Side-chain changes in an antibody Fv against a Fis family regulator

The starting design was an antibody Fv that sat across helices and a strand of its target, a Fis family transcriptional regulator from Gammaproteobacteria. All structures and binding outcomes described here were computed, and none was measured in an experiment.

Target sequence: MKKTDKKHEKAIITALTKVCDQAMETFEGFQWLTHQVDFNDISRSIKVTCVFETRAQVSHFIGSPTGGEKRKEMSRLIQSELKPLGIQLQDSFKQIKFDSEEACLEEHQGKWNHRLGNL

Starting design: VH: QVQLVQSGAEVKKPGSSVKVSCKASGGIFIVRLYSWVRQAPGQGLEYLGWIYPLEGETKYNEKFKGRVTITADKSTSTAYMELSSLRSEDTAVYYCARQKYKKYGISGQFIYWGQGTMVTVSS VL: DVVMTQSPLSLPVTLGQPASISCRSSQSLLDSYGNTELYWFQQRPGQSPRRLIYKASNRFSGVPDRFSGSGSGTDFTLKISRVEAEDVGVYYCMQLLQFPPTFGQGTKLEIK

In silico complex, binder last:
Amino acid sequence: MKKTDKKHEKAIITALTKVCDQAMETFEGFQWLTHQVDFNDISRSIKVTCVFETRAQVSHFIGSPTGGEKRKEMSRLIQSELKPLGIQLQDSFKQIKFDSEEACLEEHQGKWNHRLGNL
Amino acid sequence: QVQLVQSGAEVKKPGSSVKVSCKASGGIFIVRLYSWVRQAPGQGLEYLGWIYPLEGETKYNEKFKGRVTITADKSTSTAYMELSSLRSEDTAVYYCARQKYKKYGISGQFIYWGQGTMVTVSS
Amino acid sequence: DVVMTQSPLSLPVTLGQPASISCRSSQSLLDSYGNTELYWFQQRPGQSPRRLIYKASNRFSGVPDRFSGSGSGTDFTLKISRVEAEDVGVYYCMQLLQFPPTFGQGTKLEIK
């Protein structure tokens, strides 16, 4: 990892930590989040996965097929914390994912490395 | 809501063993980290170790020199701590605590504590 | 192990007055991501510890806003802006940067 990539990684983690802290207060069932990024093109490649405890909590969170108001609120929060870093998501519906511990347990035996895969 | 309910008080003789249980409710048991901490009378807190039940992974404070064993029973959502070769200095309240496992990402840290189990070691 | 040192160990306070508790670590608690792995707990008489502050300055859900945490590096402070009768107990700082997690000796807050 290049020196500049390490700086960008730290900045992203700092920003997403603020998102995590606020999401813990705001959204029932929210547990943690993680990101994947290709430092050759951060804005196009960054993917943030927000993890809830249960499938039902994710379903309530995302709501209708066009996305719920809570999903839009979380998406705006993530984008607002990434914007000062010069990161503008190209397609937030594709770059911000919602998932659950329950789903990972049932489908991937709890192994998030396998479920998240590579970019 | 997260709740941790521990087994009752115990009186033990030196040289014996004690096994304390911690039954968890609320949330998914096996994706949480369960820790054990003790508090001797009139003293502060001392960390013993943790278990991650999904993978059976454990970690122990070396100060206990292999006397502590932490296990979990997934079917009953119960963590256990066993302390062997008991000494009078092991007299303490033993707490279990539940927290998020940091293996996979950025999380808010939280710790929930059980009610404690008094273990008295006397001859 | 990381040594955590609290002061004072005994803190008599008049109701309604502020209280301040210091915690010092033997090494920086700043991780490589910029998080400070310092936590505060309250133990009321006869009760188990209860969470107060995470990552040096963030209140856990349900903690009254009269509690605040501050500090960085090796020096940390827990403040209670106006002490209430229910605040009596022992306060502990804890580090989670290095295993094993370690605790300060505790600060006993009493109403005088």

HC and LC mark the antibody's heavy and light chains, and residues without either label are the target's. Numbering runs sequentially along each chain.

In CDR-H1, HC Ile28, HC Ile30 and HC Val31 gathered around Leu105, while HC Arg32 formed a hydrogen bond with Gln31 and a salt bridge with Glu53. CDR-H3 lay against the strand carrying Trp32 and Leu33 and the helix carrying Ile13, a helix also touched by LC Tyr33 and LC Tyr54. Each round made one change to the template, meaning the leading design at that point, and was judged against it.

Round 1 made HC p.Ile106Thr in CDR-H3. The isoleucine had nestled among Ile13, Leu16, Thr17, Cys20 and Leu33, sharing a backbone hydrogen bond with Leu33. Predicted affinity was about the same, and the template stayed. The threonine had no lasting contact, and the pose shifted: HC Tyr104 left Trp32 and Trp112 for Ile13 and Leu33, while HC Lys102 met Trp32. This rearrangement may have offset the loss.

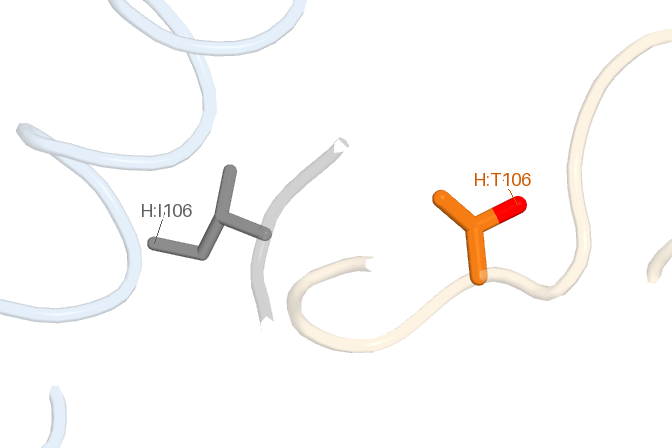
HC p.Ile106Thr is shown with the old binder laid onto the new pose, the old side chain gray and the new orange, and no target residue (blue in close-ups) near enough to draw. Here and below, any dashes link polar atoms that lie close in one sampled model; the text goes by what most predictions agree on, which may be fewer bonds.

Round 2 tried HC p.Tyr104Arg, replacing a CDR-H3 ring that rested against Trp32 and Trp112. Predicted binding was weaker, so the change was dropped. The variant could not be placed reliably, leaving its contacts unknown. A flexible, charged side chain may have suited this site poorly.

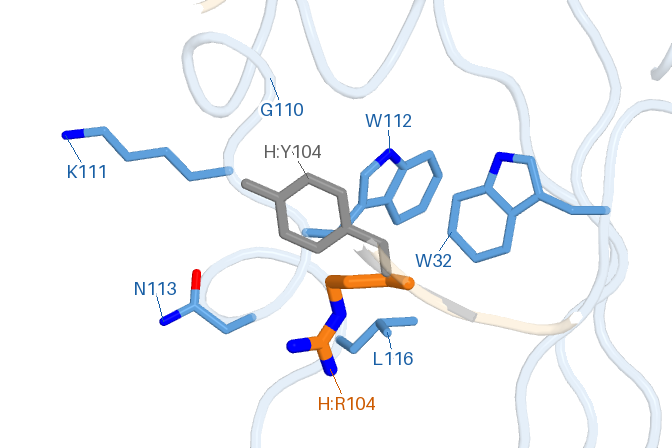
HC p.Tyr104Arg is shown with target residues including Trp32, Lys111 and Trp112.

Round 3 introduced HC p.Gly108Arg in CDR-H3, where the glycine had only grazed Cys20, Met24 and Gln31. Predicted affinity rose, and the variant became the template. The arginine lay against Met24, which HC Lys100 no longer did, and formed a salt bridge with Glu25. Its hydrocarbon stem and positive tip probably matched this pairing of nonpolar and acidic neighbours.

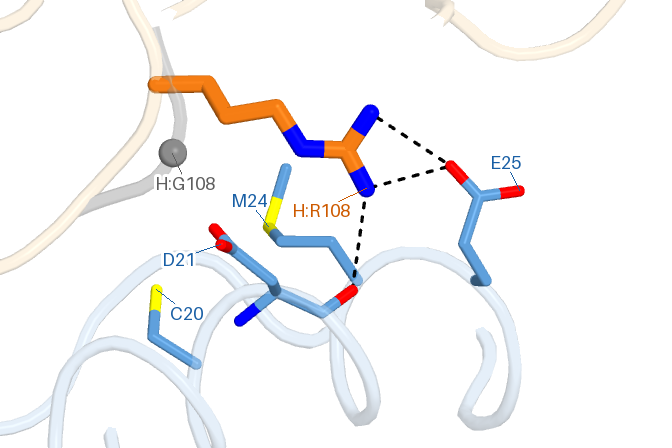
HC p.Gly108Arg appears beside target Cys20, Asp21, Met24 and Glu25.

Round 4 made HC p.Val31Leu in CDR-H1, where the template's valine touched Glu101. The variant was a poorer predicted binder and was set aside. No dependable pose emerged, although one possibility was that the longer side chain fitted less comfortably.

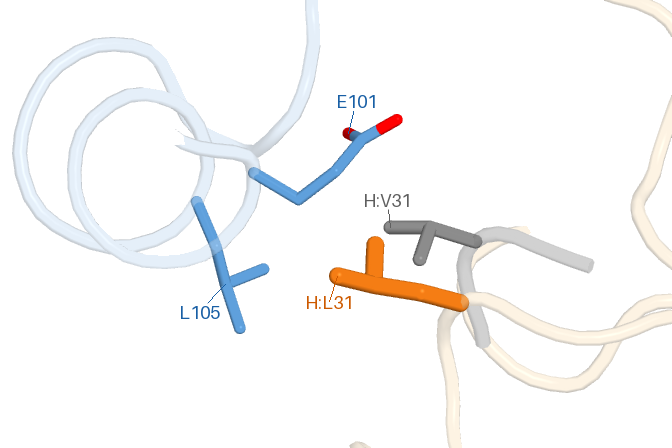
HC p.Val31Leu is drawn with target Glu101 and Leu105.

Round 5 replaced the same valine, next to Glu101, through HC p.Val31Glu. Predicted affinity fell sharply, and the valine stayed. The pose was again uncertain, but repulsion between the new carboxylate and Glu101 offered a plausible explanation.

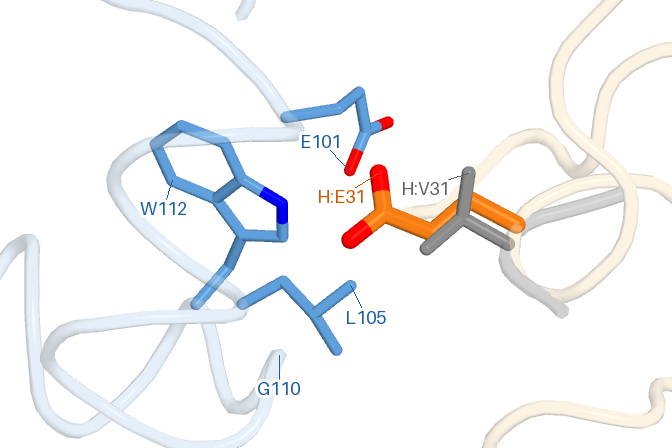
HC p.Val31Glu is laid onto the earlier design's pose, with target Glu101, Leu105, Gly110 and Trp112.

Round 6 tested HC p.Gly27Ser, at a CDR-H1 glycine that brushed Glu53. Predicted binding was essentially unchanged, and the template was kept. The serine likewise only skimmed Glu53, apparently adding little. Elsewhere, LC Lys55 gained a salt bridge with Asp21, and HC Ser107 lost contact with Trp32.

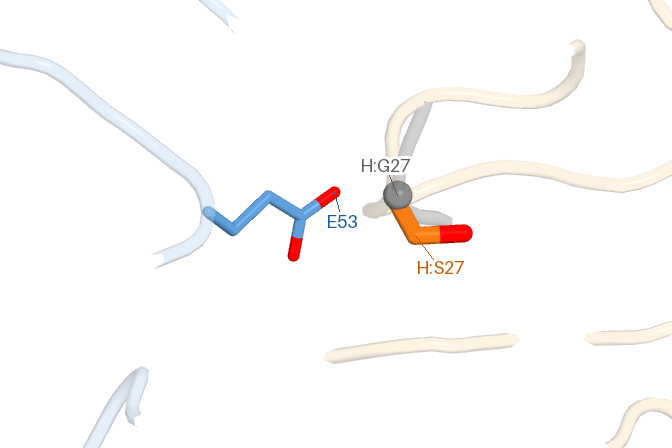
HC p.Gly27Ser is shown near target Glu53.

Round 7 returned to the tyrosine against Trp32 and Trp112 with HC p.Tyr104Ala. Predicted affinity held about level, and the change was not adopted. The alanine made no persistent contact, so the ring seemed dispensable. In that light, round 2 more likely reflected the arrival of arginine than the loss of tyrosine.

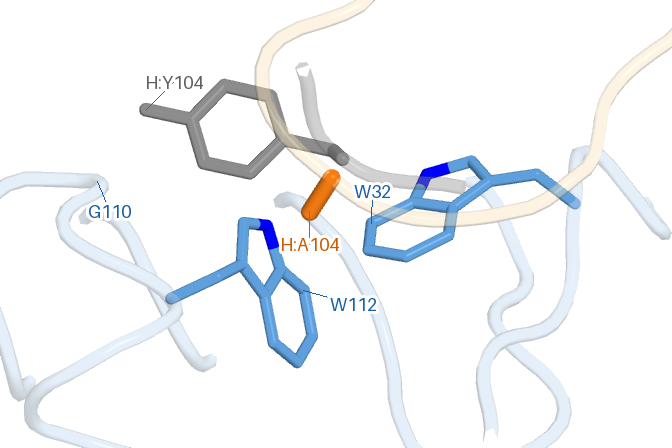
HC p.Tyr104Ala appears with target Trp32, Gly110 and Trp112.

Round 8 made HC p.Gly27Asn, again at the glycine on the edge of Glu53. This variant was expected to be a weaker binder and was discarded. The asparagine hardly engaged Glu53, while HC Arg32 switched its salt bridge from Glu53 to Glu101. Since serine had been tolerated, the larger amide may have disturbed the loop's arrangement.

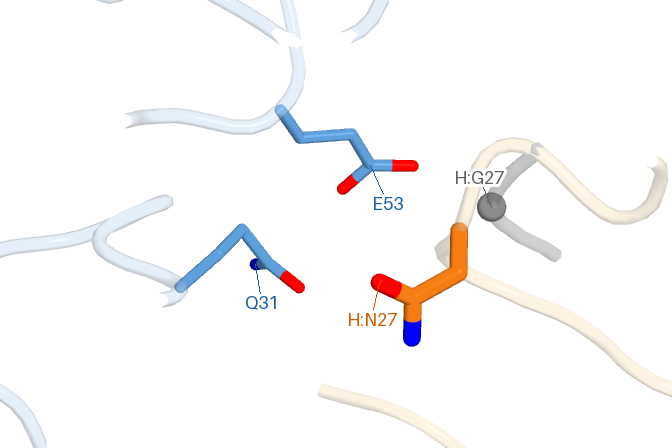
HC p.Gly27Asn is drawn with target Gln31 and Glu53.

Round 9 tried HC p.Ile106Met, at the isoleucine lodged between Leu33 and the Ile13 helix. Predicted affinity scarcely moved, and the isoleucine stayed. The methionine found no stable partner, HC Ser107 left Trp32, and HC Arg108 lost both Met24 and Glu25. Meanwhile HC Lys100 regained Met24, and LC Lys55 leaned on Asp21 with a salt bridge. These gains may have compensated, but the contacts did not readily explain the even result.

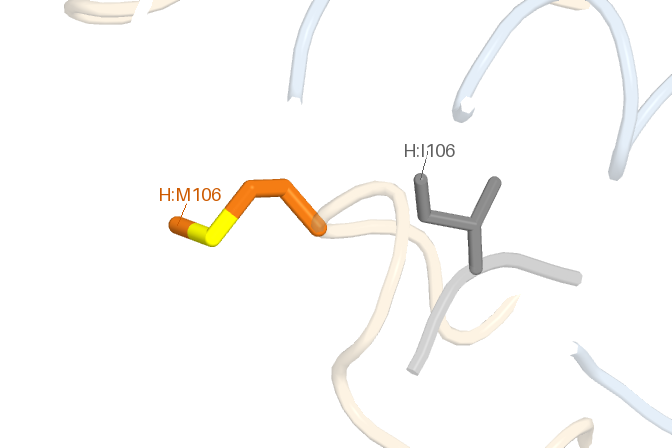
HC p.Ile106Met is shown with the old binder laid onto the new pose and no target residue within drawing range.

Round 10 made LC p.Asp31Ser in CDR-L1, where the aspartate had no consistent contact with the target. Predicted binding remained similar, so the template stood. The serine was equally unengaged, although the pose shifted. HC Arg98 took over the hydrogen bond to Gln31 from HC Arg32, HC Tyr104 traded Trp32 for Ile13, HC Lys100 reached Met24, and HC Leu54 left Gly110. These exchanges perhaps balanced out.

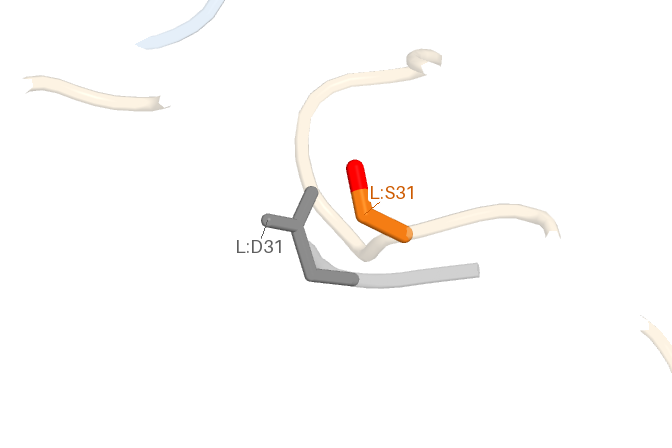
LC p.Asp31Ser appears with no target residue close enough to include.

Round 11 introduced HC p.Leu54Tyr in CDR-H2, where the leucine pressed against Leu105 and Gly110. Predicted affinity was much lower, and the change was rejected. The antibody's placement was uncertain, but a bulky, rigid ring may not have fitted so near the target's backbone.

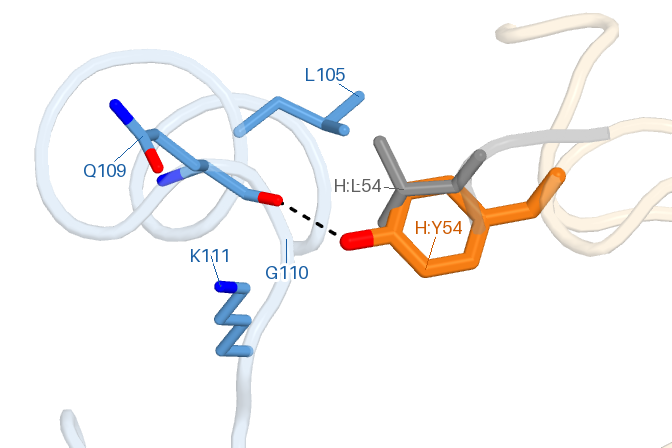
HC p.Leu54Tyr is shown with target Leu105, Gln109, Gly110 and Lys111.

Round 12 tested LC p.Ser32Glu, at a CDR-L1 serine whose backbone formed a hydrogen bond with Lys10. The variant was a better predicted binder and became the template. The glutamate only brushed Lys10, while LC Lys55 gained a salt bridge with Asp21 and HC Ser107 left Trp32. That same exchange had brought no benefit in round 6, so the contacts left the gain unexplained. Longer-range attraction to the target's lysine-rich amino terminus was one possibility.

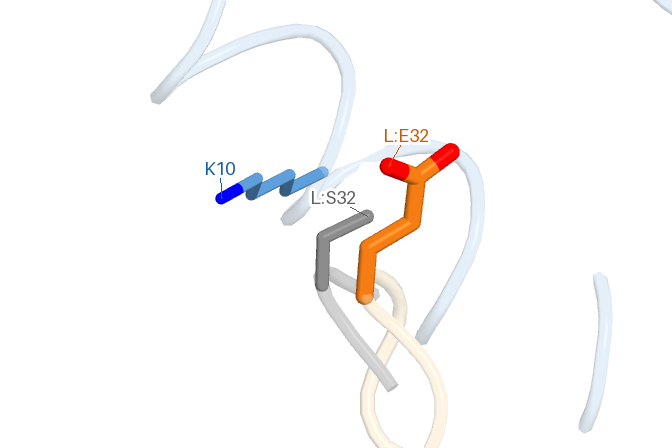
LC p.Ser32Glu is drawn beside target Lys10.

Round 13 applied HC p.Val31Leu to this template, whose valine touched both Glu101 and Leu105. Predicted affinity fell, as in round 4, and the valine was retained. The leucine kept both contacts and HC Tyr104 gained a hydrogen bond to the Gly110 backbone, but HC Ile28 came away from Leu105. The extra bulk probably crowded the cluster there.

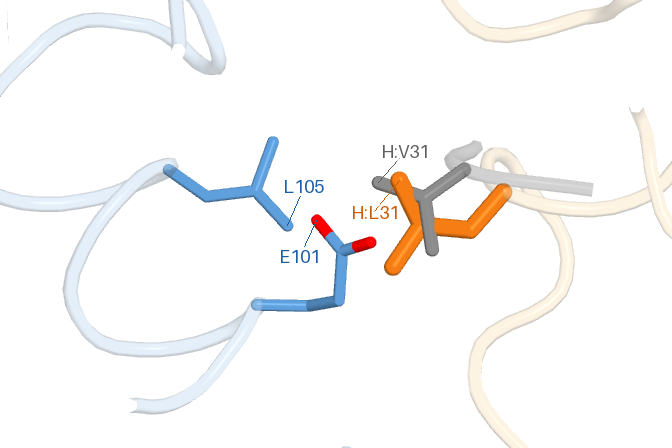
HC p.Val31Leu appears alongside target Glu101 and Leu105.

Round 14 made HC p.Phe110Thr in CDR-H3, where the phenylalanine lay against Met24. Predicted binding was far stronger, and this variant became the template. The threonine made only glancing contact with Met24. The backbone of HC Tyr104 gained a hydrogen bond to Thr34, while HC Ser107 lost one to the Gln31 backbone. Removing the ring may have let the loop settle along the strand, though the contacts alone did not account for so large a gain.

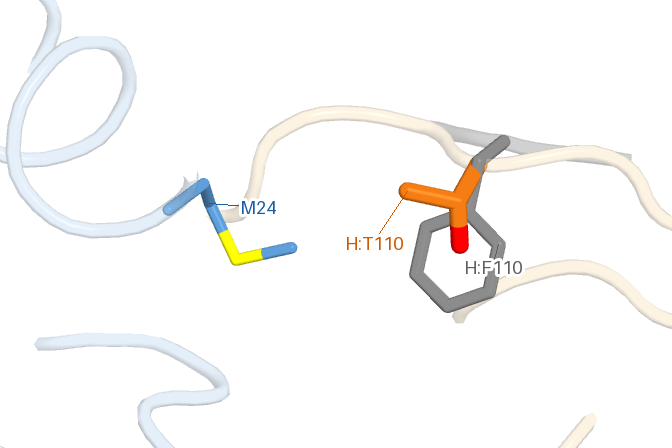
HC p.Phe110Thr is shown next to target Met24.

Round 15 revisited HC p.Ile106Thr, with the isoleucine still among Ile13, Leu16, Thr17, Cys20 and Leu33. Predicted affinity was lower, so the template stayed. The threonine kept the packing and backbone hydrogen bond with Leu33 and added a hydrogen bond to Thr17, and HC Ser107 regained its bond to Gln31. Contacts with Ile13, Leu16 and Cys20 disappeared, however. A small polar residue probably filled this nonpolar site poorly, a cost that the shifted pose may have masked in round 1.

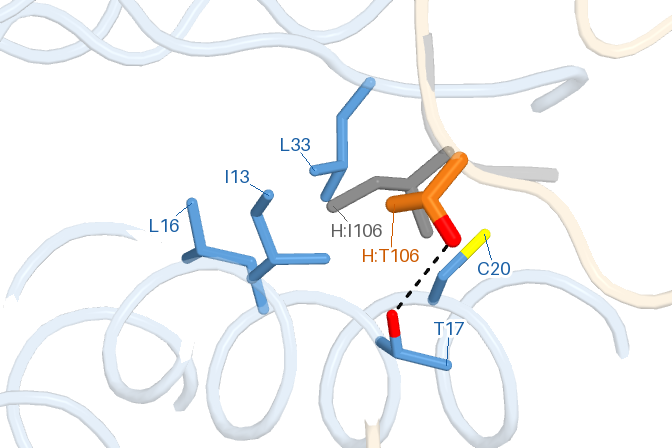
HC p.Ile106Thr is drawn among target Ile13, Leu16, Thr17, Cys20 and Leu33.

The best design overall came from round 14 and carried HC p.Gly108Arg, LC p.Ser32Glu and HC p.Phe110Thr. It was expected to be a much stronger binder than the start, and its interface was modelled with confidence.

Final design: VH: QVQLVQSGAEVKKPGSSVKVSCKASGGIFIVRLYSWVRQAPGQGLEYLGWIYPLEGETKYNEKFKGRVTITADKSTSTAYMELSSLRSEDTAVYYCARQKYKKYGISRQTIYWGQGTMVTVSS VL: DVVMTQSPLSLPVTLGQPASISCRSSQSLLDEYGNTELYWFQQRPGQSPRRLIYKASNRFSGVPDRFSGSGSGTDFTLKISRVEAEDVGVYYCMQLLQFPPTFGQGTKLEIK

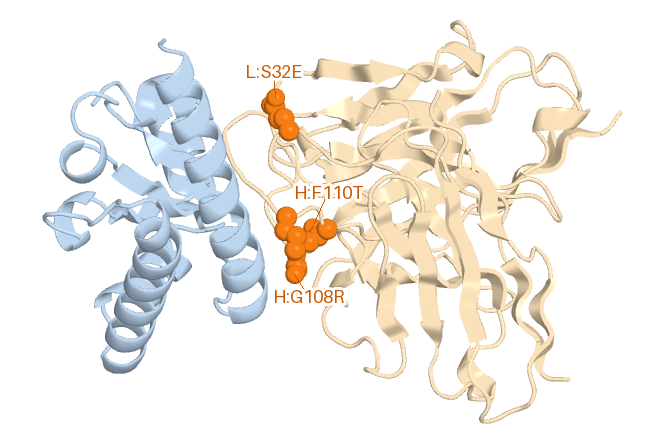
The whole final complex is shown with the target pale blue, the binder pale orange and the side chains that differ from the start as orange spheres.

Taken together, the predictions favored a binder that covered two patches. Around Leu105 and Glu101, they favored the aliphatic cluster of HC Ile28, HC Ile30, HC Val31 and HC Leu54, with HC Arg32 paired to Glu53. Extra bulk or negative charge at HC position 31, tyrosine at HC position 54 and asparagine at HC position 27 were the things to avoid.

Between Leu33 and the Ile13 helix, the predictions favored a nonpolar side chain such as isoleucine at HC position 106, although that preference depended on the template. They also favored a long, positive side chain at HC position 108 to reach Met24 and Glu25, the smaller threonine over phenylalanine at HC position 110, and glutamate at LC position 32 near Lys10. HC Lys100, LC Tyr33 and LC Lys55 supplied supporting contacts that were never varied, while HC position 104 accepted tyrosine or alanine but disfavored arginine.